# Nanobody substitutions against a putative phage metallopeptidase

The target is a bacterial putative phage metallopeptidase domain-containing protein, possibly just one domain of it.

Target sequence: MDVEPAPDIKKIMRHVLTRTPFDHVKASQITCMRSKGAKSRAYARIWSFPKIWQKALSHPPHYIIEVLAHHFDKLSDDDKIRTVIHELMHIPKNFSGALVPHRGRYHRIDRKTVEKMFQVYCANSKSQAPSIKQTKKFPMSNVQNFLNF

Starting nanobody, numbered sequentially along the chain: AVQLQASGGGFVQPGGSLRLSCAASGFTLSGYLVGWFRQAPGKEREFVSAIIFRFGITYYADSVKGRFTISRDNSKNTVYLQMNSLRAEDTATYYCARVRLYSSDGGYPRPSELVWGQGTQVTVSS

In silico complex, binder last:
Amino acid sequence: MDVEPAPDIKKIMRHVLTRTPFDHVKASQITCMRSKGAKSRAYARIWSFPKIWQKALSHPPHYIIEVLAHHFDKLSDDDKIRTVIHELMHIPKNFSGALVPHRGRYHRIDRKTVEKMFQVYCANSKSQAPSIKQTKKFPMSNVQNFLNF
Amino acid sequence: AVQLQASGGGFVQPGGSLRLSCAASGFTLSGYLVGWFRQAPGKEREFVSAIIFRFGITYYADSVKGRFTISRDNSKNTVYLQMNSLRAEDTATYYCARVRLYSSDGGYPRPSELVWGQGTQVTVSS
Repeated sequence: MDVEPAPDIKKIMRHVLTRTPFDHVKASQITCMRSKGAKSRAYARIWSFPKIWQKALSHPPHYIIEVLAHHFDKLSDDDKIRTVIHELMHIPKNFSGALVPHRGRYHRIDRKTVEKMFQVYCANSKSQAPSIKQTKKFPMSNVQNFLNF
Repeated sequence: AVQLQASGGGFVQPGGSLRLSCAASGFTLSGYLVGWFRQAPGKEREFVSAIIFRFGITYYADSVKGRFTISRDNSKNTVYLQMNSLRAEDTATYYCARVRLYSSDGGYPRPSELVWGQGTQVTVSS
């Protein structure tokens, strides 16, 4: 399994952050990586730096978004954006280095909540650049069911 | 048994080099952050260097930056600390430790705890 920086994912993430209410997310404290040859069927995952090591290293919270190239690179542009949104939803409002689970007492990260945030992204993109269309003809990947853990 | 084994310590003159190893058995390091810490007599244990095993992302204490290099070997499930330009103040017992990273595909995150290996002595003296 090979890993490498993913500057393309970093660009997607920054673009998403300017068009969504992820105001708590500090892009400079997120590393984006691509892995090749991983056996997981996931499109992406997010990793976090535990609190005990933040204290030991005297470093701020840090997150790593990993895309699994074999599955992620085949996604449509819209599904790539949805996937990045899904991983960002794991970042808590206090940006602490913790991870928000898919289901909790006060939240859910599923197909519906990801799609709601994607629609916010799309709406805020219309006034600035050629919009990403939300039509039935826009490629919708079968992998949307994967995002509904 | 699940173990971290630190080795490679010894006696060296100032300006010399040593390479420490931290080998894991009974588990794989792929989901872990692995670090080196050191403790001189009468002092508290201090951070030296760390690596995120899966991604090869490294961290260094200011006192060792430019002199020490942390690396990993996936095939040997081992982390190395190459220590160059050694100084008397590097004299300490060196410990490796690990902590599991939280990940979104690992289920509900659990509280992480630091797990220590046995120490290896490094002595830098004329």

All structures and binding outcomes here come from computation, not experiment.

## Gly31Asn

Gly31, in the binder's CDR1 loop, only grazes target Trp47. What happens when it becomes asparagine?

Result: Predicted affinity is higher. Asn31 rests against Trp47, probably supplying contact that glycine cannot. This design becomes the parent sequence, the baseline for further substitutions.

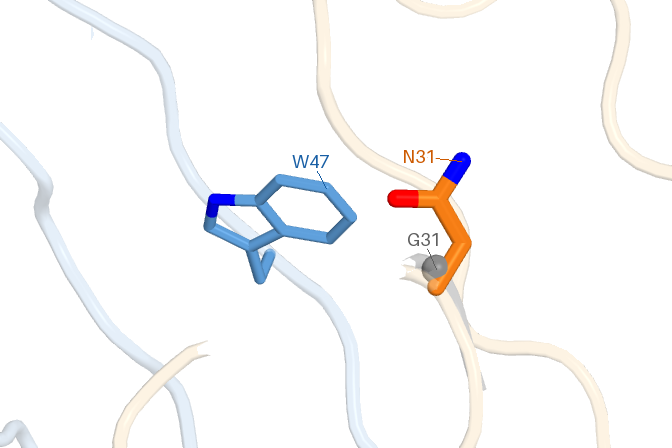
Gly31Asn beside target Trp47, with the old side chain gray, the new one orange and the target blue. Each close-up shows one of several predicted models, with close polar atoms joined by dashes; the discussion ignores those that don't recur across predictions.

## Ile52Phe and Ser104Gln

Binder Ile52, in CDR2, touches target Phe49 and Ile64. In CDR3, Ser104 hydrogen-bonds to target Ile46 and Glu87 and touches His90. How do phenylalanine and glutamine fare?

Result: The pair is predicted to be very harmful. Phe52 trades target Phe49 for Trp47, while Gln104 bonds to target His102 instead of Glu87. Binder Tyr102 loses its backbone bond to target Ser48, suggesting that added bulk displaces CDR3, though neither substitution can be blamed alone.

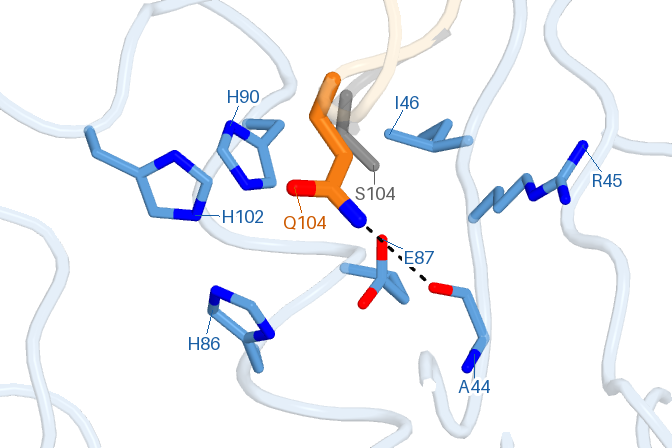
Ser104Gln near target Ile46, Glu87, His90 and His102.

## Ser112Gly

Ser112 of CDR3 lies against target Pro50. Does removing its side chain matter?

Result: The substitution is predicted to be harmless, but is not kept. Gly112 makes no lasting contact, so the touch on Pro50 seems dispensable.

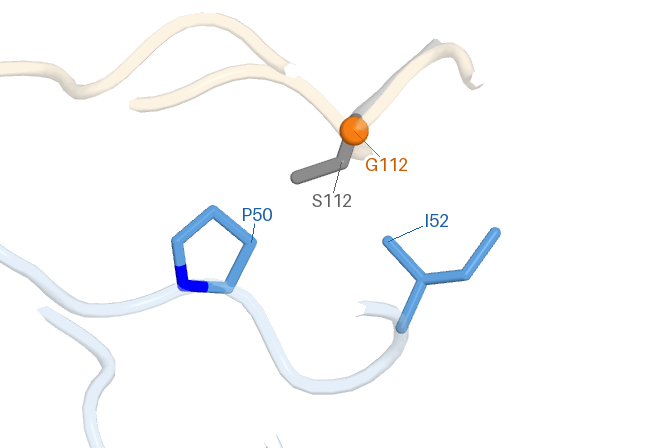
Ser112Gly beside target Pro50 and Ile52.

## Ser103Asp

In CDR3, Ser103 touches target Arg45 and Trp47. What does a negative charge do here?

Result: Predicted affinity is lower, although Asp103 keeps both contacts and adds a salt bridge to Arg45. Stripping water from the carboxylate may cost more than the bridge repays.

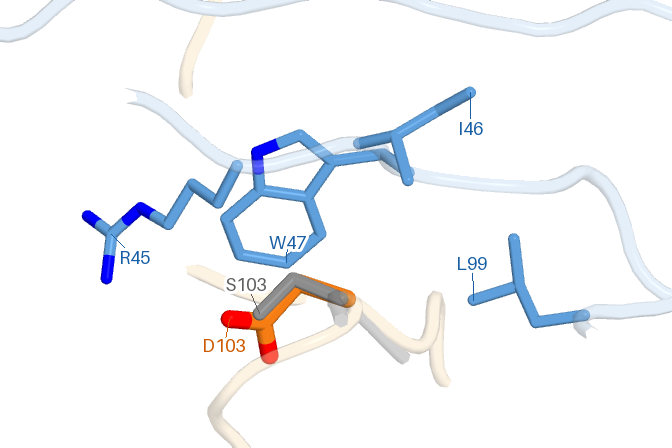
Ser103Asp with target Arg45 and Trp47.

## Gly35Tyr and Ser103Phe

Binder Gly35 scarcely reaches target Trp53, while binder Ser103 meets target Arg45 and Trp47. What if both become aromatic?

Result: Predicted affinity is far lower. Phe103 keeps serine's partners, Tyr35 finds no stable one, and binder Phe37 loses target Trp53 and Ala56. Either new ring could be crowding the interface.

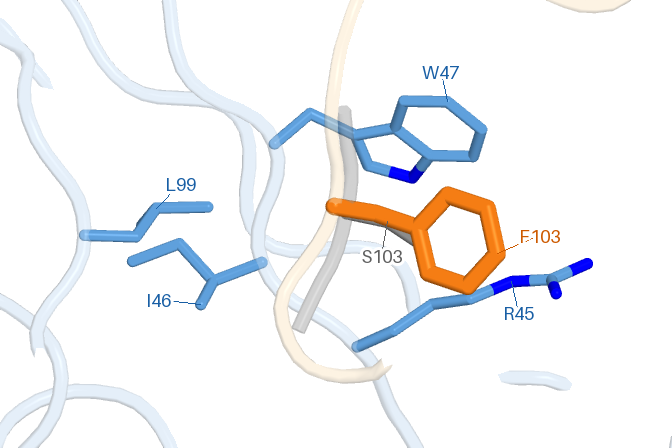
Ser103Phe with target Arg45, Trp47 and Leu99.

## Pro109Arg

Pro109 of CDR3 has no persistent target contact. Does arginine change anything?

Result: Predicted affinity is about the same, and the parent sequence stays. Arg109 also lacks a steady partner, and gains and losses elsewhere appear to cancel.

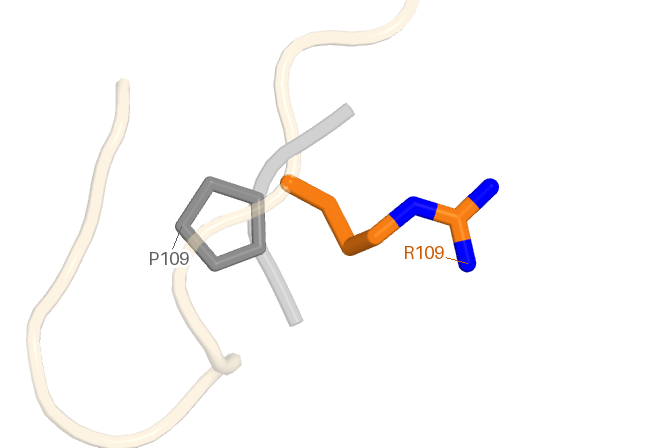
Pro109Arg, with no target residue close enough to draw.

## Ile52Val and Ser104Leu

Binder Ile52 contacts target Phe49 and Ile64, and binder Ser104 bonds to target Ile46 and Glu87. What follows from shortening the first and making the second hydrophobic?

Result: Together they are predicted to be harmless, and are not adopted. Val52 retains only Phe49. Leu104 gives up the hydrogen bonds and lies against target His90, Leu99 and Pro101, so nonpolar contact may compensate.

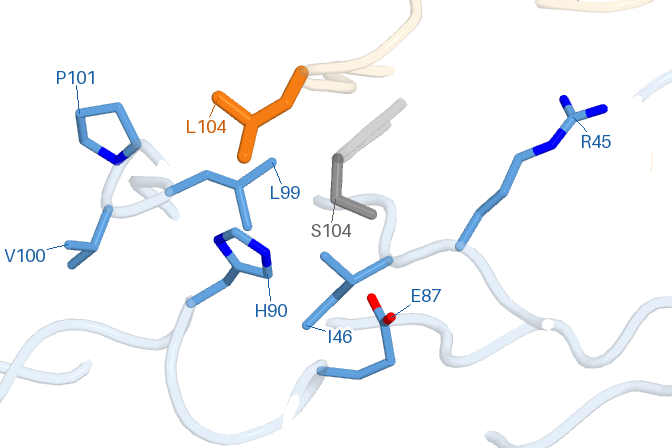
Ser104Leu among target Ile46, His90, Leu99 and Pro101.

## Asn31Met

Binder Asn31 leans on target Trp47. How does the longer, nonpolar methionine compare?

Result: Predicted affinity is essentially unchanged, so asparagine stays. Met31 also meets Trp47, suggesting that reaching this ring matters more than polarity.

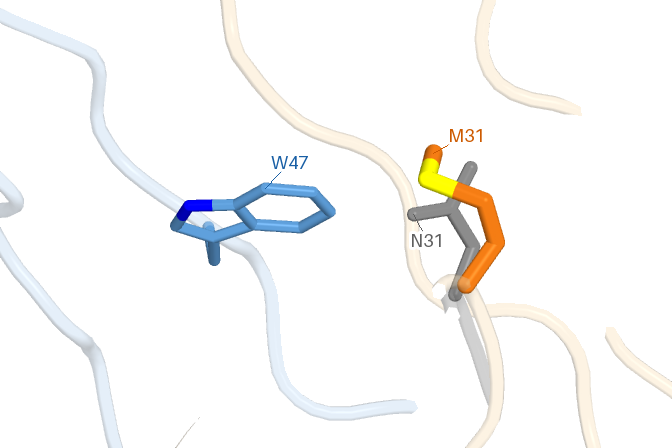
Asn31Met next to target Trp47.

## Asp105Glu

Asp105 of CDR3 forms a salt bridge with target Arg45 and a hydrogen bond with target Ser40. Does the acid's length matter?

Result: Glutamate is predicted to be harmless, without displacing the parent sequence. Glu105 preserves both interactions, so the site apparently accommodates either reach.

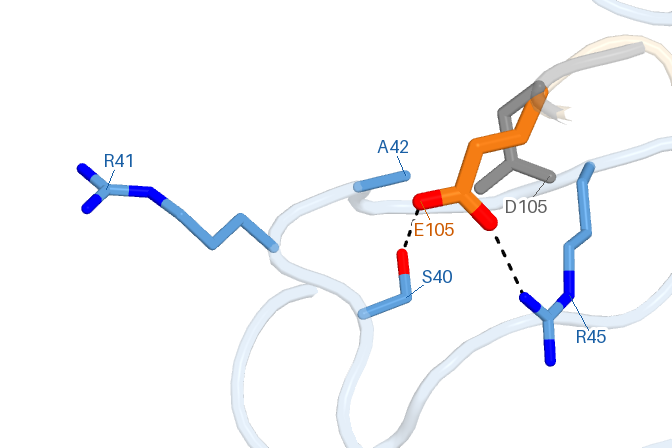
Asp105Glu with target Ser40 and Arg45.

## Arg54Tyr and Phe55Tyr

In CDR2, Arg54 touches target Met1 and Trp47, close to the like-charged target Arg45. Binder Phe55 nestles among target Val3, Met33, Trp47, Ile64 and Glu66. How do two tyrosines perform?

Result: This design's predicted affinity is much lower. Both tyrosines hydrogen-bond to target Glu66, with Tyr54 also bonding to Arg45 and Tyr55 to Trp47, so the contacts do not explain the drop. Burying a hydroxyl or removing a positive charge near Glu66 might be responsible.

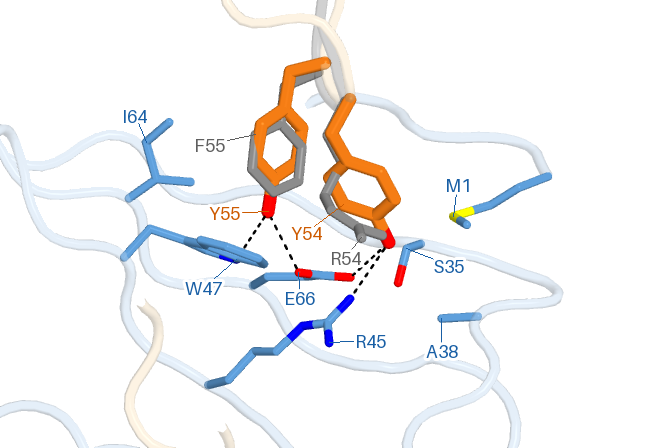
Arg54Tyr and Phe55Tyr with target Met1, Arg45, Trp47, Ile64 and Glu66.

## Ile52Val and Leu101Met

Binder Ile52 meets target Phe49 and Ile64, while Leu101 of CDR3 meets target Trp47 and Pro50. What comes of reshaping both hydrophobic side chains?

Result: The pair is predicted to be helpful and enters the parent sequence. Val52 touches Phe49, Met101 spans Trp47 and Phe49, and binder Arg54 regains a salt bridge with target Glu66. Flexible methionine beside a smaller neighbour may suit this aromatic surface, but neither substitution is tested alone.

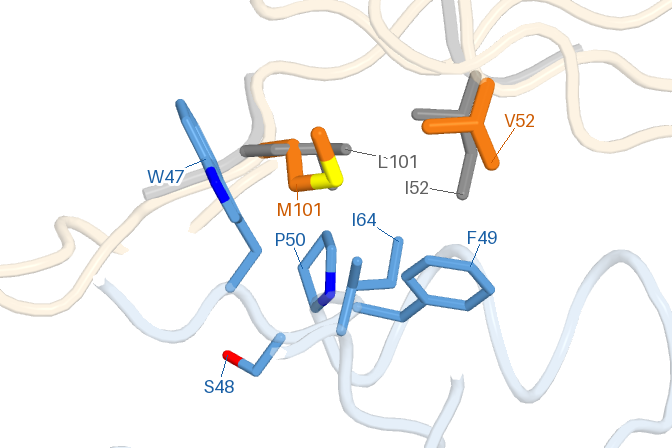
Leu101Met and Ile52Val with target Trp47, Phe49, Pro50 and Ile64.

## Tyr59Ile

Tyr59 of CDR2 rests on target Phe49, Leu57 and His59. What happens without its ring?

Result: Predicted affinity holds roughly level, and tyrosine remains. Ile59 loses Leu57 but keeps the other partners, so a smaller hydrophobic group seems sufficient.

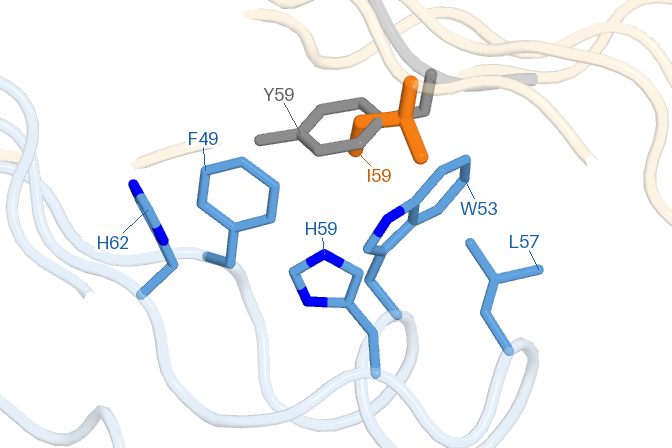
Tyr59Ile near target Phe49, Leu57 and His59.

## Val34Leu

Val34 of CDR1 only brushes target Trp53. Does an extra carbon make a difference?

Result: Leucine is predicted to be harmless and is not carried forward. It too only brushes Trp53, probably adding little to the interface.

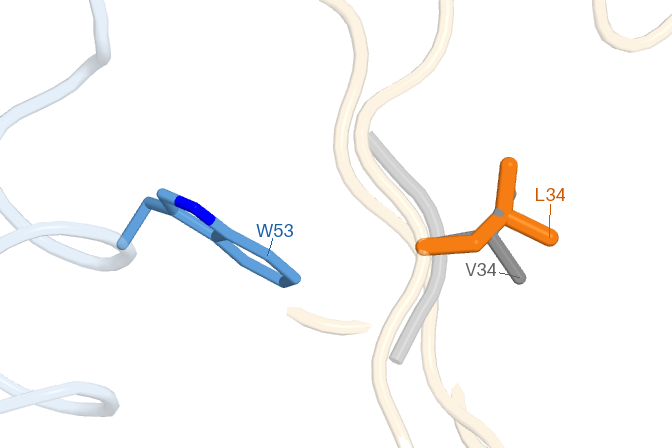
Val34Leu near target Trp53.

## Tyr102Phe

Tyr102 of CDR3 pairs its backbone with that of target Ser48. What is the effect of deleting its hydroxyl?

Result: There is little change in predicted affinity, so the parent sequence stands. Phe102 keeps the backbone bond, which presumably has no need of the hydroxyl.

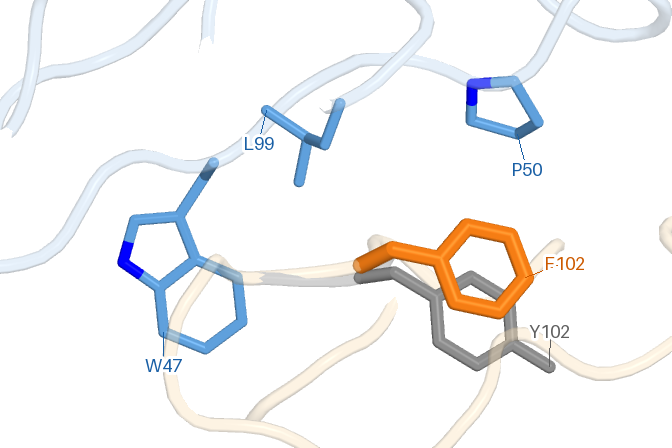
Tyr102Phe with target Trp47, Pro50 and Leu99.

## Pro109Gly

Binder Pro109 still has no steady partner on the target. What happens when rigid proline becomes flexible glycine?

Result: Predicted affinity is higher, and Gly109 joins the parent sequence. It makes no lasting contact itself, but binder Tyr102 gains target Pro50, Ala98 and Leu99, while binder Met101 loses target Phe49. Since arginine here is neutral, the benefit may come from glycine's particular freedom to let the loop settle.

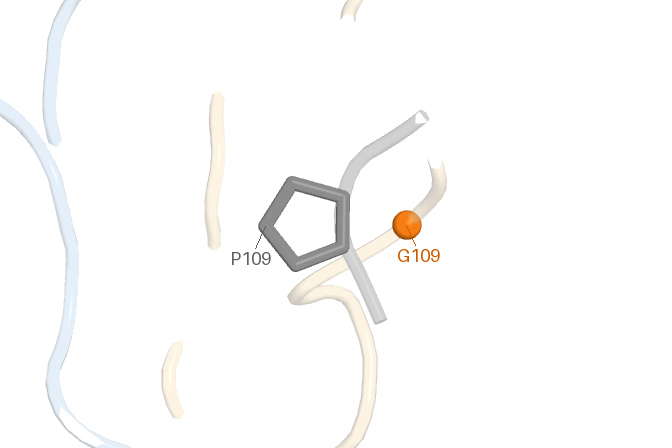
Pro109Gly, with no target residue within drawing distance.

## Phe55Trp and Ser103Thr

Binder Phe55 sits among target Val3, Met33, Trp47, Ile64 and Glu66, and binder Ser103 touches Trp47. How do larger relatives of each fare?

Result: The combination is predicted to be harmful. Trp55 keeps the same partners and Thr103 adds a hydrogen bond to the backbone of target Ile46, while binder Tyr108 loses target Val100. The contacts offer no clear cause, though crowding at either position is plausible.

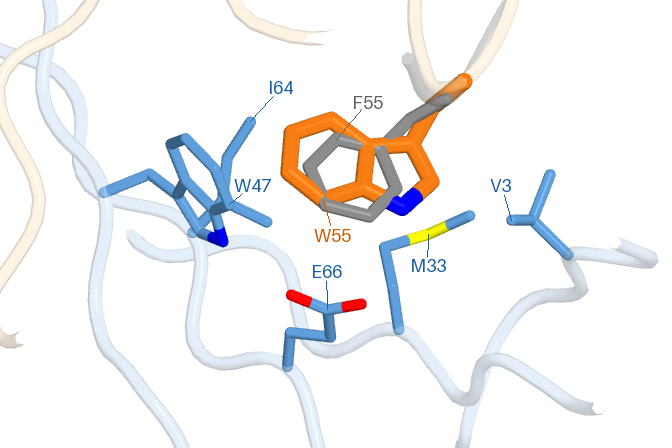
Phe55Trp among target Val3, Met33, Trp47, Ile64 and Glu66.

## Ser104Arg

Binder Ser104 bonds to the backbone of target Ile46 and touches target His90. What does a long, positive side chain do here?

Result: Arginine is predicted to be harmless, and serine stays. Arg104 instead bonds to the backbone of target Ala44 and touches target His102. Binder Asp105 loses its salt bridge, perhaps offset by a new backbone bond between binder Tyr108 and target Leu99.

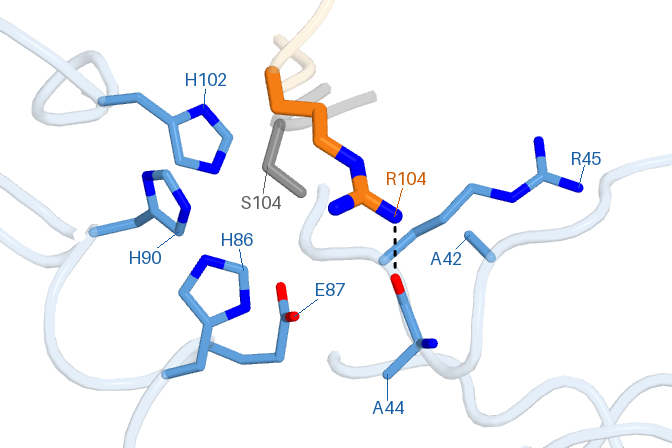
Ser104Arg with target Ala44, Arg45, His90 and His102.

## What this target wants from a binder

The best design carries Gly31Asn, Ile52Val, Leu101Met and Pro109Gly, and its predicted affinity is far higher than that of the starting nanobody.

Final sequence: AVQLQASGGGFVQPGGSLRLSCAASGFTLSNYLVGWFRQAPGKEREFVSAIVFRFGITYYADSVKGRFTISRDNSKNTVYLQMNSLRAEDTATYYCARVRMYSSDGGYGRPSELVWGQGTQVTVSS

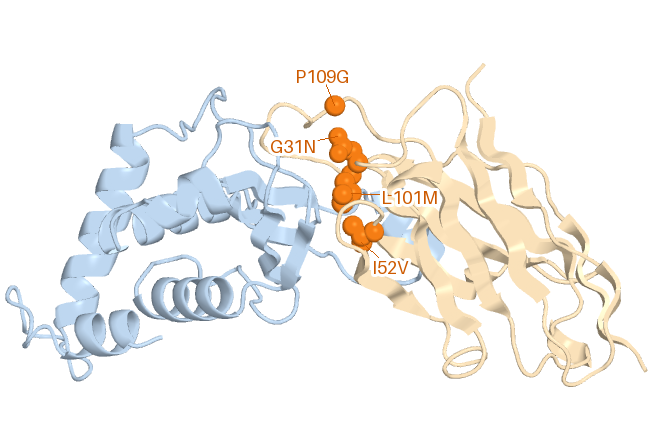
The final complex, with the target pale blue, the binder pale orange and side chains that differ from the start as orange spheres.

The predictions favor broad, largely hydrophobic coverage of the target's aromatic residues. Binder Asn31, Arg54, Phe55, Met101 and Ser103 surround target Trp47. Binder Leu33, Val52 and Tyr59 cover target Phe49, while binder Leu33, Ala50, Val99 and Leu114 meet target Trp53.

In CDR3, the favored design pairs the backbones of Tyr102 and Ser104 with target Ser48 and Ile46, offers an acid at 105 to target Arg45, and has glycine at 109. Binder position 31 accepts asparagine or methionine, and 104 tolerates quite different side chains.

The predictions favor keeping binder Ser103, Arg54 and Phe55, and avoiding aspartate at 103. They also caution against tyrosine at 54 and 55 and extra bulk at 35, 52, 55 and 103, although that evidence comes from paired substitutions. An added hydrogen bond or salt bridge does not by itself ensure higher predicted affinity.